Substitutions in a minibinder against a DUF3316 protein

A tyrosine on a helix of the target lay beside a strand whose backbone was available for pairing, and the designed binder met both. The target was a DUF3316 domain-containing protein from an uncultured Psychromonas species, and the binder was a 94-residue miniprotein. All structures and effects on binding reported here were computed, and none was measured.

Target sequence: MRMTTIKTALIASTMAILSTQAFASNTTTHQATRVVPTADMTSKAAAYDLAFDKLAILKTASPTELNNDLGRVAVNYPNSVELNDGAYITVAEKMNANGNTVYTGLVNVSVTFDMAD

Starting binder sequence: DREVEVIVERNEDGFTITVYLDPNRKTTIDVERSDSDPTLIVFLPEDYTLRIVVDKATDDVVVTLFDPNGNVVAVTKGNASRGKVRFKFKLKRA

This is the structural model for those sequences.
């Protein structure tokens, strides 16, 4: 007579599953807009090129670098800063102190970040 | 595919340009008639780019869509003299 018995320990060891409730968060998510001007240029094309380069830098920045570049929008959670889609570039025409027409690139961005309640 | 909508609305002071990145996300750009160059470069998801040019004398609006490599993939014309004009584009996901 042959008897083969396989015993498997079935004890669920994870009573912690019943304690895995979501913790209440003491943060809220906010958005802000910023306008980052370029140096003045003597042509619109050059002003657009500088603005494009500035935006490229912002897109590759780390969250904390982005926060610093945009005037420290996030105080408590500088690593939470993210650049939103929909950035845009315009060029402002103005007159310098010598009476010459100059052009400033304006990089318009928005960011999402967290704040402590 | 992602759908982007551009609405150009004429005002007494100029134009309001609204770009919907999706139904819940938008950016709004106010352009005054005194601005010397009503050309906007708007950066979209998936590295697409819009160029929006408004002719202040005619209220003509030209919207050009560029792919991530800088190639023109759409050019759409409209006119806002009756109040507003609307454009729709589809972006391919990378």

In the starting model, the binder's fourth strand paired with the target strand running from Gly86 to Thr90, and its side chains reached the target's helical residues Tyr48, Phe52 and Leu55. Target Asp85 lay at one end of this site, and Lys44 and Glu93 at the other. Each variant was compared with the parent sequence, meaning the best design up to that point.

The first variant had valine in place of binder Ile41, which packed against target Tyr48 and shared a backbone hydrogen bond with Ile89. The prediction was that it would bind about as well as the parent sequence, and it was not kept. Valine is a strand-friendly residue one carbon smaller, but no reliable pose emerged, so its contacts remained uncertain.

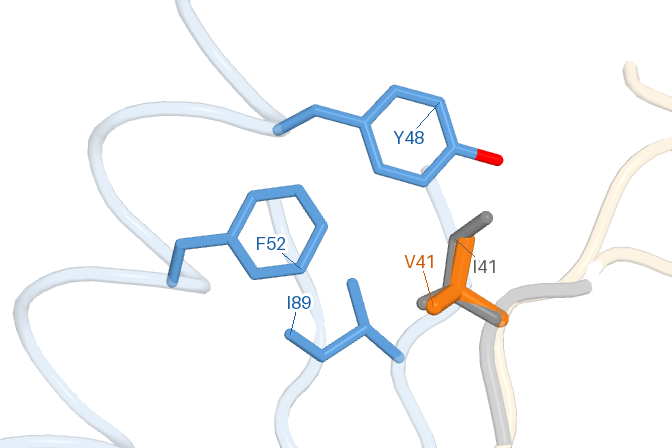
Valine (orange) in place of binder Ile41 (gray), with target Tyr48, Phe52 and Ile89 in blue. The close-ups each come from a single predicted structure, whose polar contacts are dashed; the discussion ignores those that don't recur across predictions.

Isoleucine was tried in place of binder Phe43, whose ring lay against target Phe52, Leu55, Ala87 and Ile89 while its backbone bonded to Gly86 and Ala87. Expected binding was on par with the parent sequence, which stayed. Isoleucine held the backbone bonds and the packing on Leu55 and Ala87, but lost Phe52 and Ile89. Elsewhere, binder Asp47 gained a salt bridge to target Lys59, and binder Arg25 packed on target Asp85. A smaller hydrophobic group seemed adequate, perhaps helped by those gains.

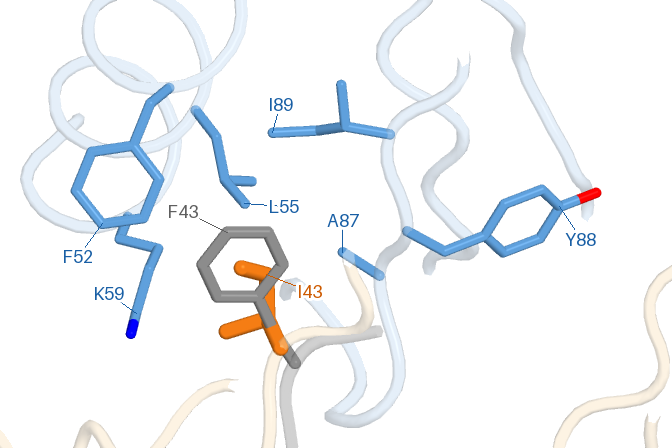
Isoleucine in place of binder Phe43, with target Phe52, Leu55, Ala87 and Ile89.

Another variant put lysine in place of Phe43, in the same nonpolar patch. It was predicted to show weaker binding and was dropped. Its pose could not be established, though burying a charged amine among hydrophobic side chains would plausibly be costly.

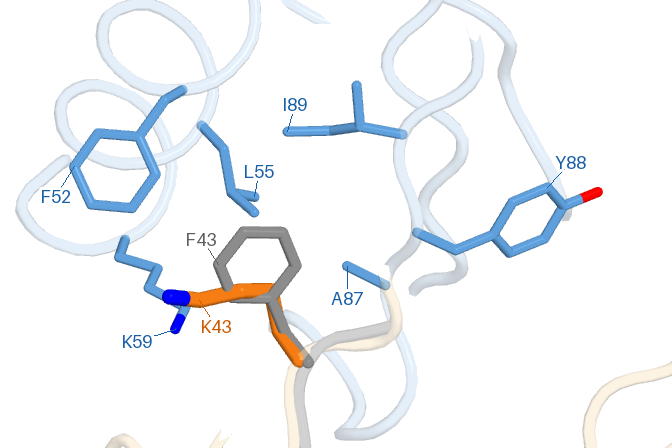
Lysine in place of binder Phe43, laid onto the earlier pose, with target Phe52, Leu55, Ala87 and Ile89.

Glutamate was placed at binder Thr39, which had a hydrogen bond to target Tyr48 involving the backbone. With the parent sequence as the baseline, this raised predicted affinity by a large margin, and the variant became the new parent. Glu39 formed a salt bridge with target Lys44 and packed on Tyr48. Binder Arg25 also gained packing on target Asp85, while binder Leu40 lost its packing on target Thr90. The longer, acidic side chain probably suited a spot where it could lie along a ring and reach a positive charge.

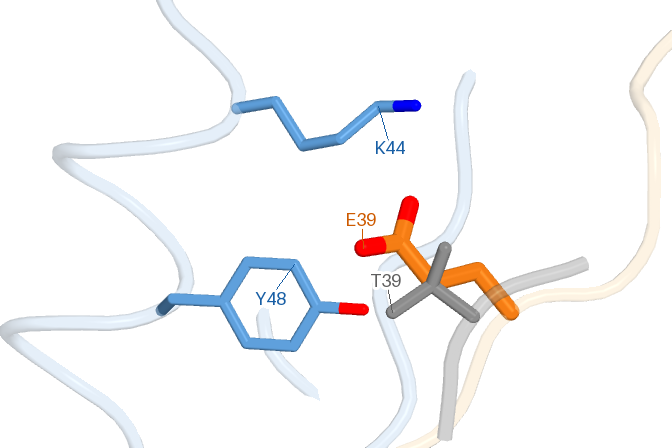
Glutamate in place of binder Thr39, with target Lys44 and Tyr48.

Aspartate in place of binder Asn69 altered a loop residue with no steady target contact. For computed binding it was inconsequential, and it was not retained. The aspartate also stayed clear of the target, so its charge presumably had no partner there.

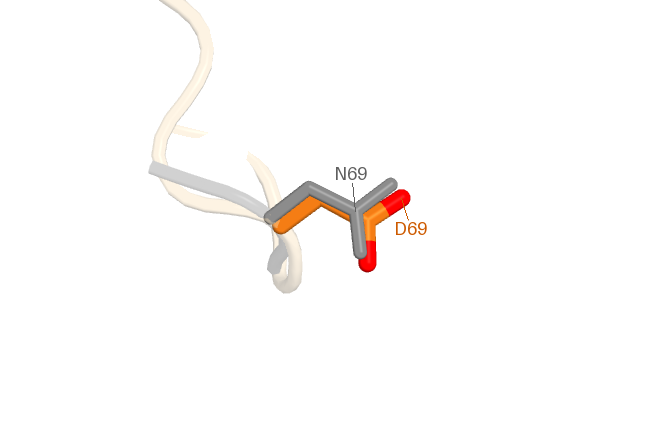
Aspartate in place of binder Asn69, with no target residue close enough to draw.

Phenylalanine then went in place of binder Ile41, the residue resting on target Tyr48. The model suggested that this left affinity higher than before, and the substitution was carried forward with Glu39. Phe41 preserved the backbone bond to target Ile89 and packed on both Tyr48 and Phe52, and binder Glu39 gained a hydrogen bond to Tyr48. The larger ring probably spanned an aromatic surface that isoleucine had covered only in part.

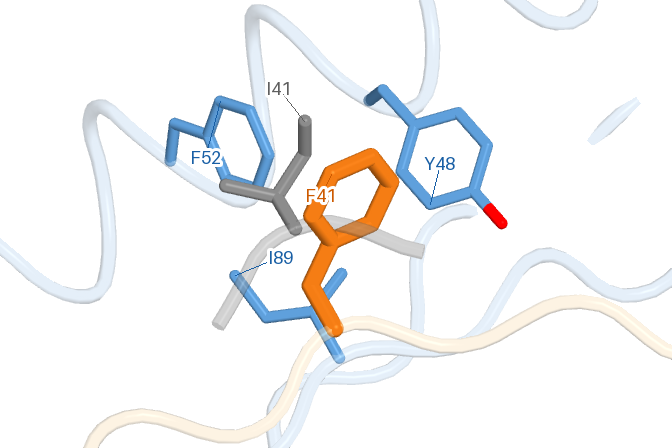
Phenylalanine in place of binder Ile41, with target Tyr48, Phe52 and Ile89.

Arginine was tried in place of binder Lys88, on a strand away from the interface. The variant was predicted to bind equally well, and lysine stayed. Arginine kept the same charge and likewise made no lasting contact with the target.

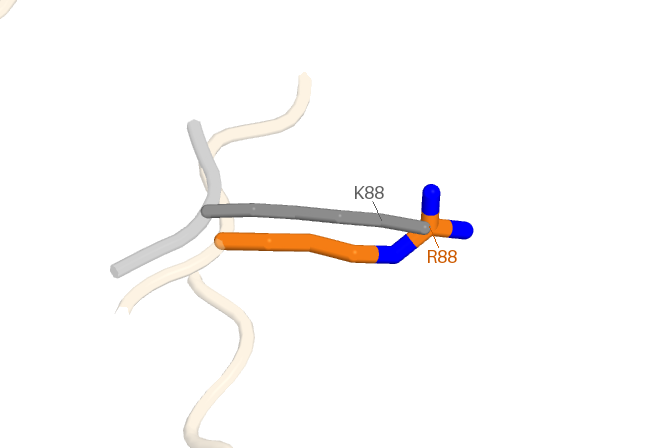
Arginine in place of binder Lys88, with no target residue close enough to draw.

Glutamine replaced binder Asn11, a loop residue without a stable target partner. Expected binding matched that of the parent sequence, which was unchanged. Lengthening the amide side chain brought no steady contact.

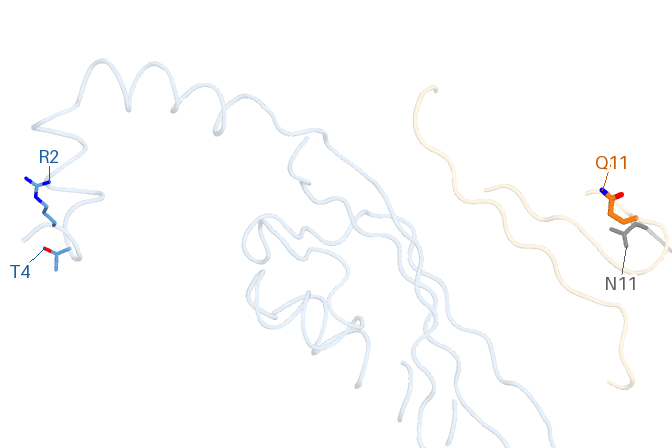
Glutamine in place of binder Asn11, with target Arg2 and Thr4.

Serine went in place of binder Glu32, a third-strand residue that did not consistently touch the target. This variant showed modelled binding on par with the parent sequence and was set aside. Serine found no partner either, and the negative charge appeared dispensable.

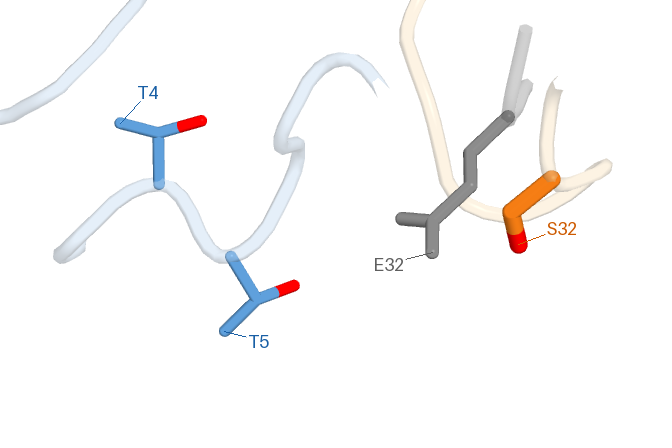
Serine in place of binder Glu32, with target Thr4 and Thr5.

Valine was put in place of binder Thr27, which in the parent model hydrogen-bonded to the backbone of target Gly86 and packed on Tyr88. The substitution raised predicted affinity and joined Glu39 and Phe41 in the parent sequence. Val27 gave up the hydrogen bond and packed on both Gly86 and Tyr88. Valine resembles threonine with a methyl for the hydroxyl, so nonpolar contact may have been worth more here than the bond. The pose also shifted, which made that explanation less certain.

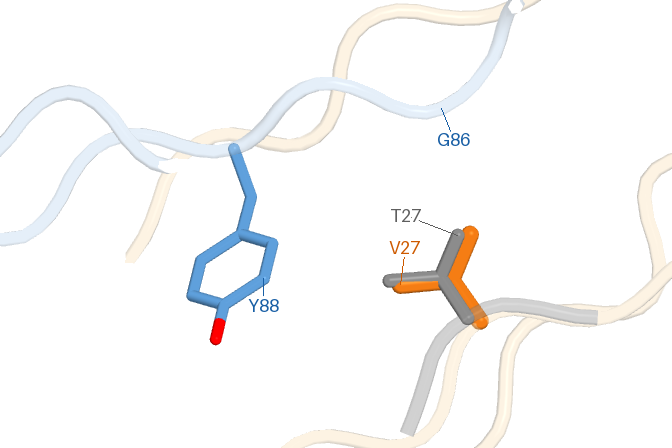
Valine in place of binder Thr27, with target Gly86 and Tyr88.

Alanine was tried in place of binder Leu40, which by then only grazed target Tyr48, Tyr88, Ile89 and Thr90. It was inconsequential for predicted binding, and leucine was kept. Ala40 still brushed all of these except Tyr88, and binder Asp35 came near the like charge of target Glu93. Despite its place in the pairing strand, the leucine side chain apparently contributed little.

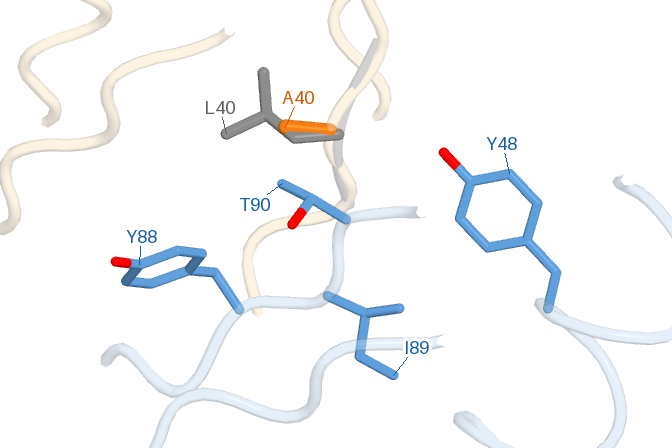
Alanine in place of binder Leu40, with target Tyr48, Tyr88, Ile89 and Thr90.

Lysine replaced binder Leu21, which packed against target Asp85 and Gly86. The model put affinity far lower than before, and the variant was discarded. Lys21 packed on Asp85 and formed a salt bridge with it, but the Gly86 contact disappeared, as did the packing of binder Pro45 on Asp85. The new ion pair probably could not repay the loss of close nonpolar packing, particularly as binder Arg25 already supplied a positive partner for that aspartate.

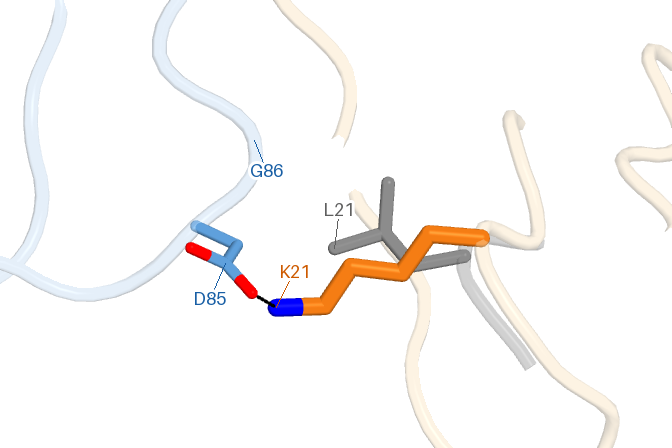
Lysine in place of binder Leu21, with target Asp85 and Gly86.

Asparagine was put in place of binder Phe43, the ring seated against target Phe52, Leu55, Ala87 and Ile89. The variant was predicted to bind far worse and was not kept. No dependable pose was obtained. Taken with the isoleucine and lysine variants, the result suggested that this position needed a hydrophobic side chain more than it needed an aromatic one.

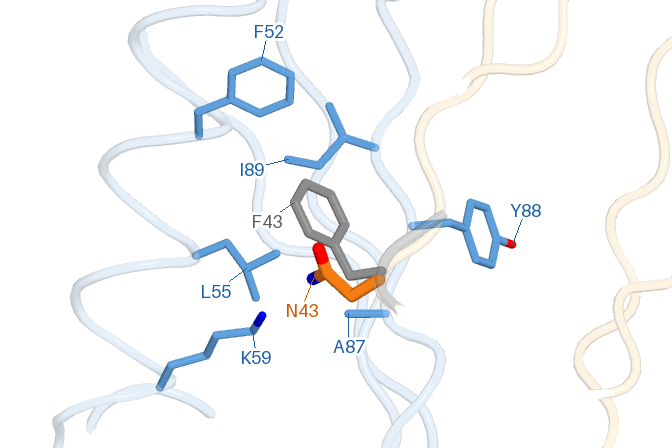
Asparagine in place of binder Phe43, laid onto the earlier pose, with target Phe52, Leu55, Ala87 and Ile89.

Threonine went in place of binder Asp47, which made only glancing contact with target Lys59. Expected binding was level with the parent sequence, and aspartate remained. Thr47 had no steady target contact, suggesting that the loose pairing of charges had been worth little.

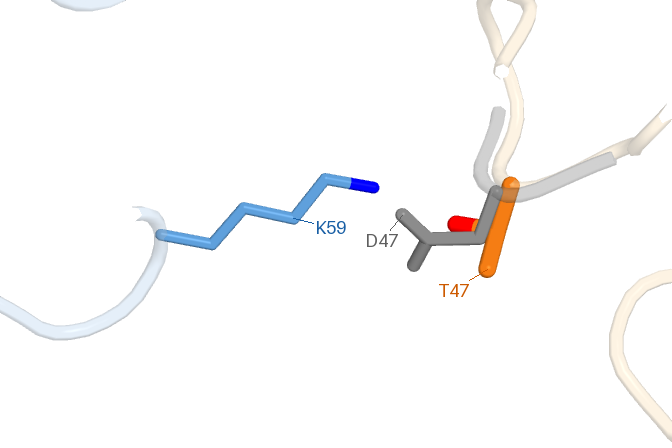
Threonine in place of binder Asp47, with target Lys59.

Phenylalanine was tried in place of binder Arg25, the salt-bridge partner of target Asp85. This variant showed weaker predicted binding and was dropped. Phe25 packed on Asp85 and Gly86, while binder Leu21 lost its contacts with both. The ring seemed to take over the leucine's surface while leaving the aspartate without its countercharge.

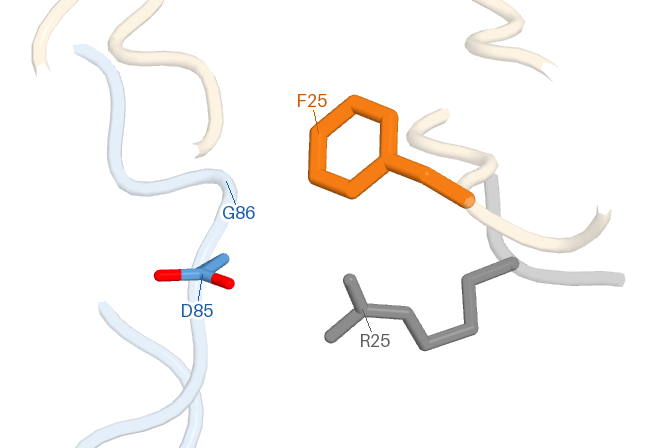
Phenylalanine in place of binder Arg25, with target Asp85 and Gly86.

Asparagine replaced binder Phe41, which lay across target Tyr48 and Phe52. It lowered computed affinity sharply, so phenylalanine stayed. In a shifted pose, Asn41 retained the backbone bond to target Ile89 and touched Phe52, but no longer packed on Tyr48, and binder Glu39 lost a hydrogen bond to that tyrosine. Since valine and isoleucine had performed alike and phenylalanine better, the position appeared to need nonpolar character and to reward a larger ring.

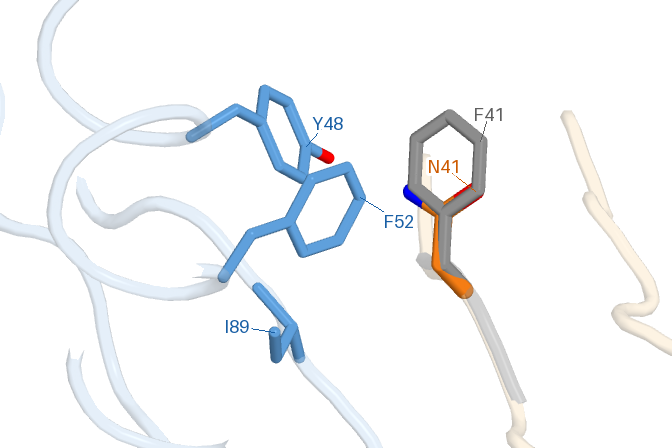
Asparagine in place of binder Phe41, with the old binder laid onto the new pose, beside target Tyr48, Phe52 and Ile89.

Serine was put in place of binder Val42, which packed on target Tyr88. This was harmful to predicted binding and was not adopted. Ser42 only skimmed Ala87 and Tyr88, and the pose moved. Binder Arg25 gained packing on target Asp85, but binder Phe43 lost its backbone bond to Gly86, Pro45 its packing on Asp85, and Glu39 a hydrogen bond to Tyr48. Valine favors strand conformations more than serine does, so it may have steadied the strand pairing as well as covering Tyr88.

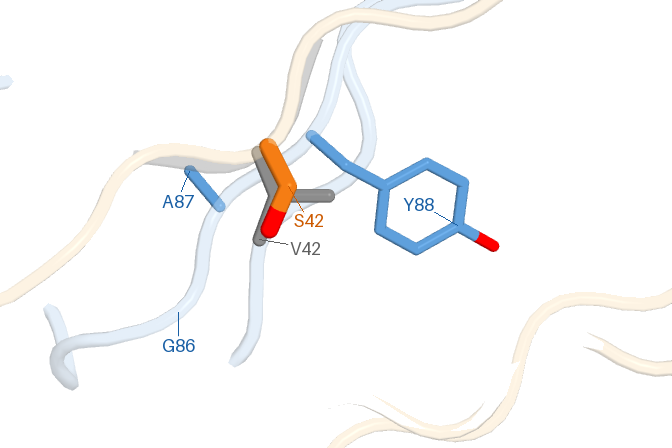
Serine in place of binder Val42, with target Gly86, Ala87 and Tyr88.

The best design overall carried valine in place of Thr27, glutamate in place of Thr39 and phenylalanine in place of Ile41. It was predicted to bind far better than the starting design, and its interface was modelled with confidence. In that model Glu39 packed on and hydrogen-bonded to target Tyr48, but the salt bridge to Lys44 seen on its introduction was no longer evident.

Final binder sequence: DREVEVIVERNEDGFTITVYLDPNRKVTIDVERSDSDPELFVFLPEDYTLRIVVDKATDDVVVTLFDPNGNVVAVTKGNASRGKVRFKFKLKRA

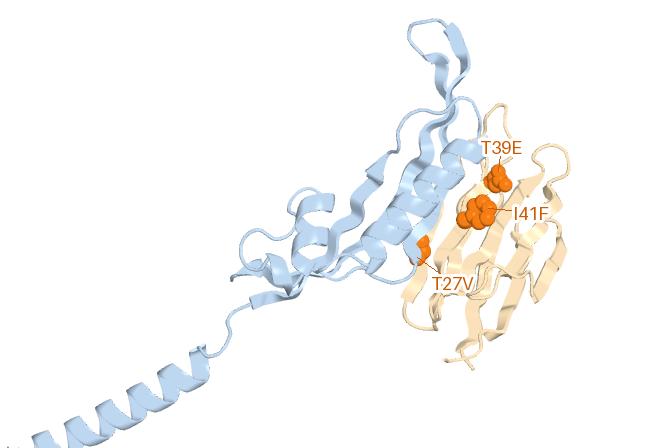
The whole final complex, with the target pale blue, the binder pale orange and the side chains that differ from the start as orange spheres.

For this target, the predictions favored a binder strand that paired with the backbone of Gly86, Ala87 and Ile89 and presented hydrophobic side chains on both faces. On one face, binder position 41 did best with an aromatic ring across target Tyr48 and Phe52, and position 43 accepted phenylalanine or isoleucine against Leu55 and Ala87. On the other, valines at binder positions 27 and 42 covered target Tyr88 together with Ile29, which was never varied, and leucine at 21 sat on Asp85 and Gly86. Charges were favored at the edges, with glutamate at binder position 39 near target Tyr48 and Lys44, and arginine at 25 opposite Asp85.

The predictions argued against the polar or charged replacements tried at binder positions 21, 41, 42 and 43, even when one created a salt bridge, and against trading Arg25 for a ring. Substitutions at positions with faint or no target contact made little computed difference.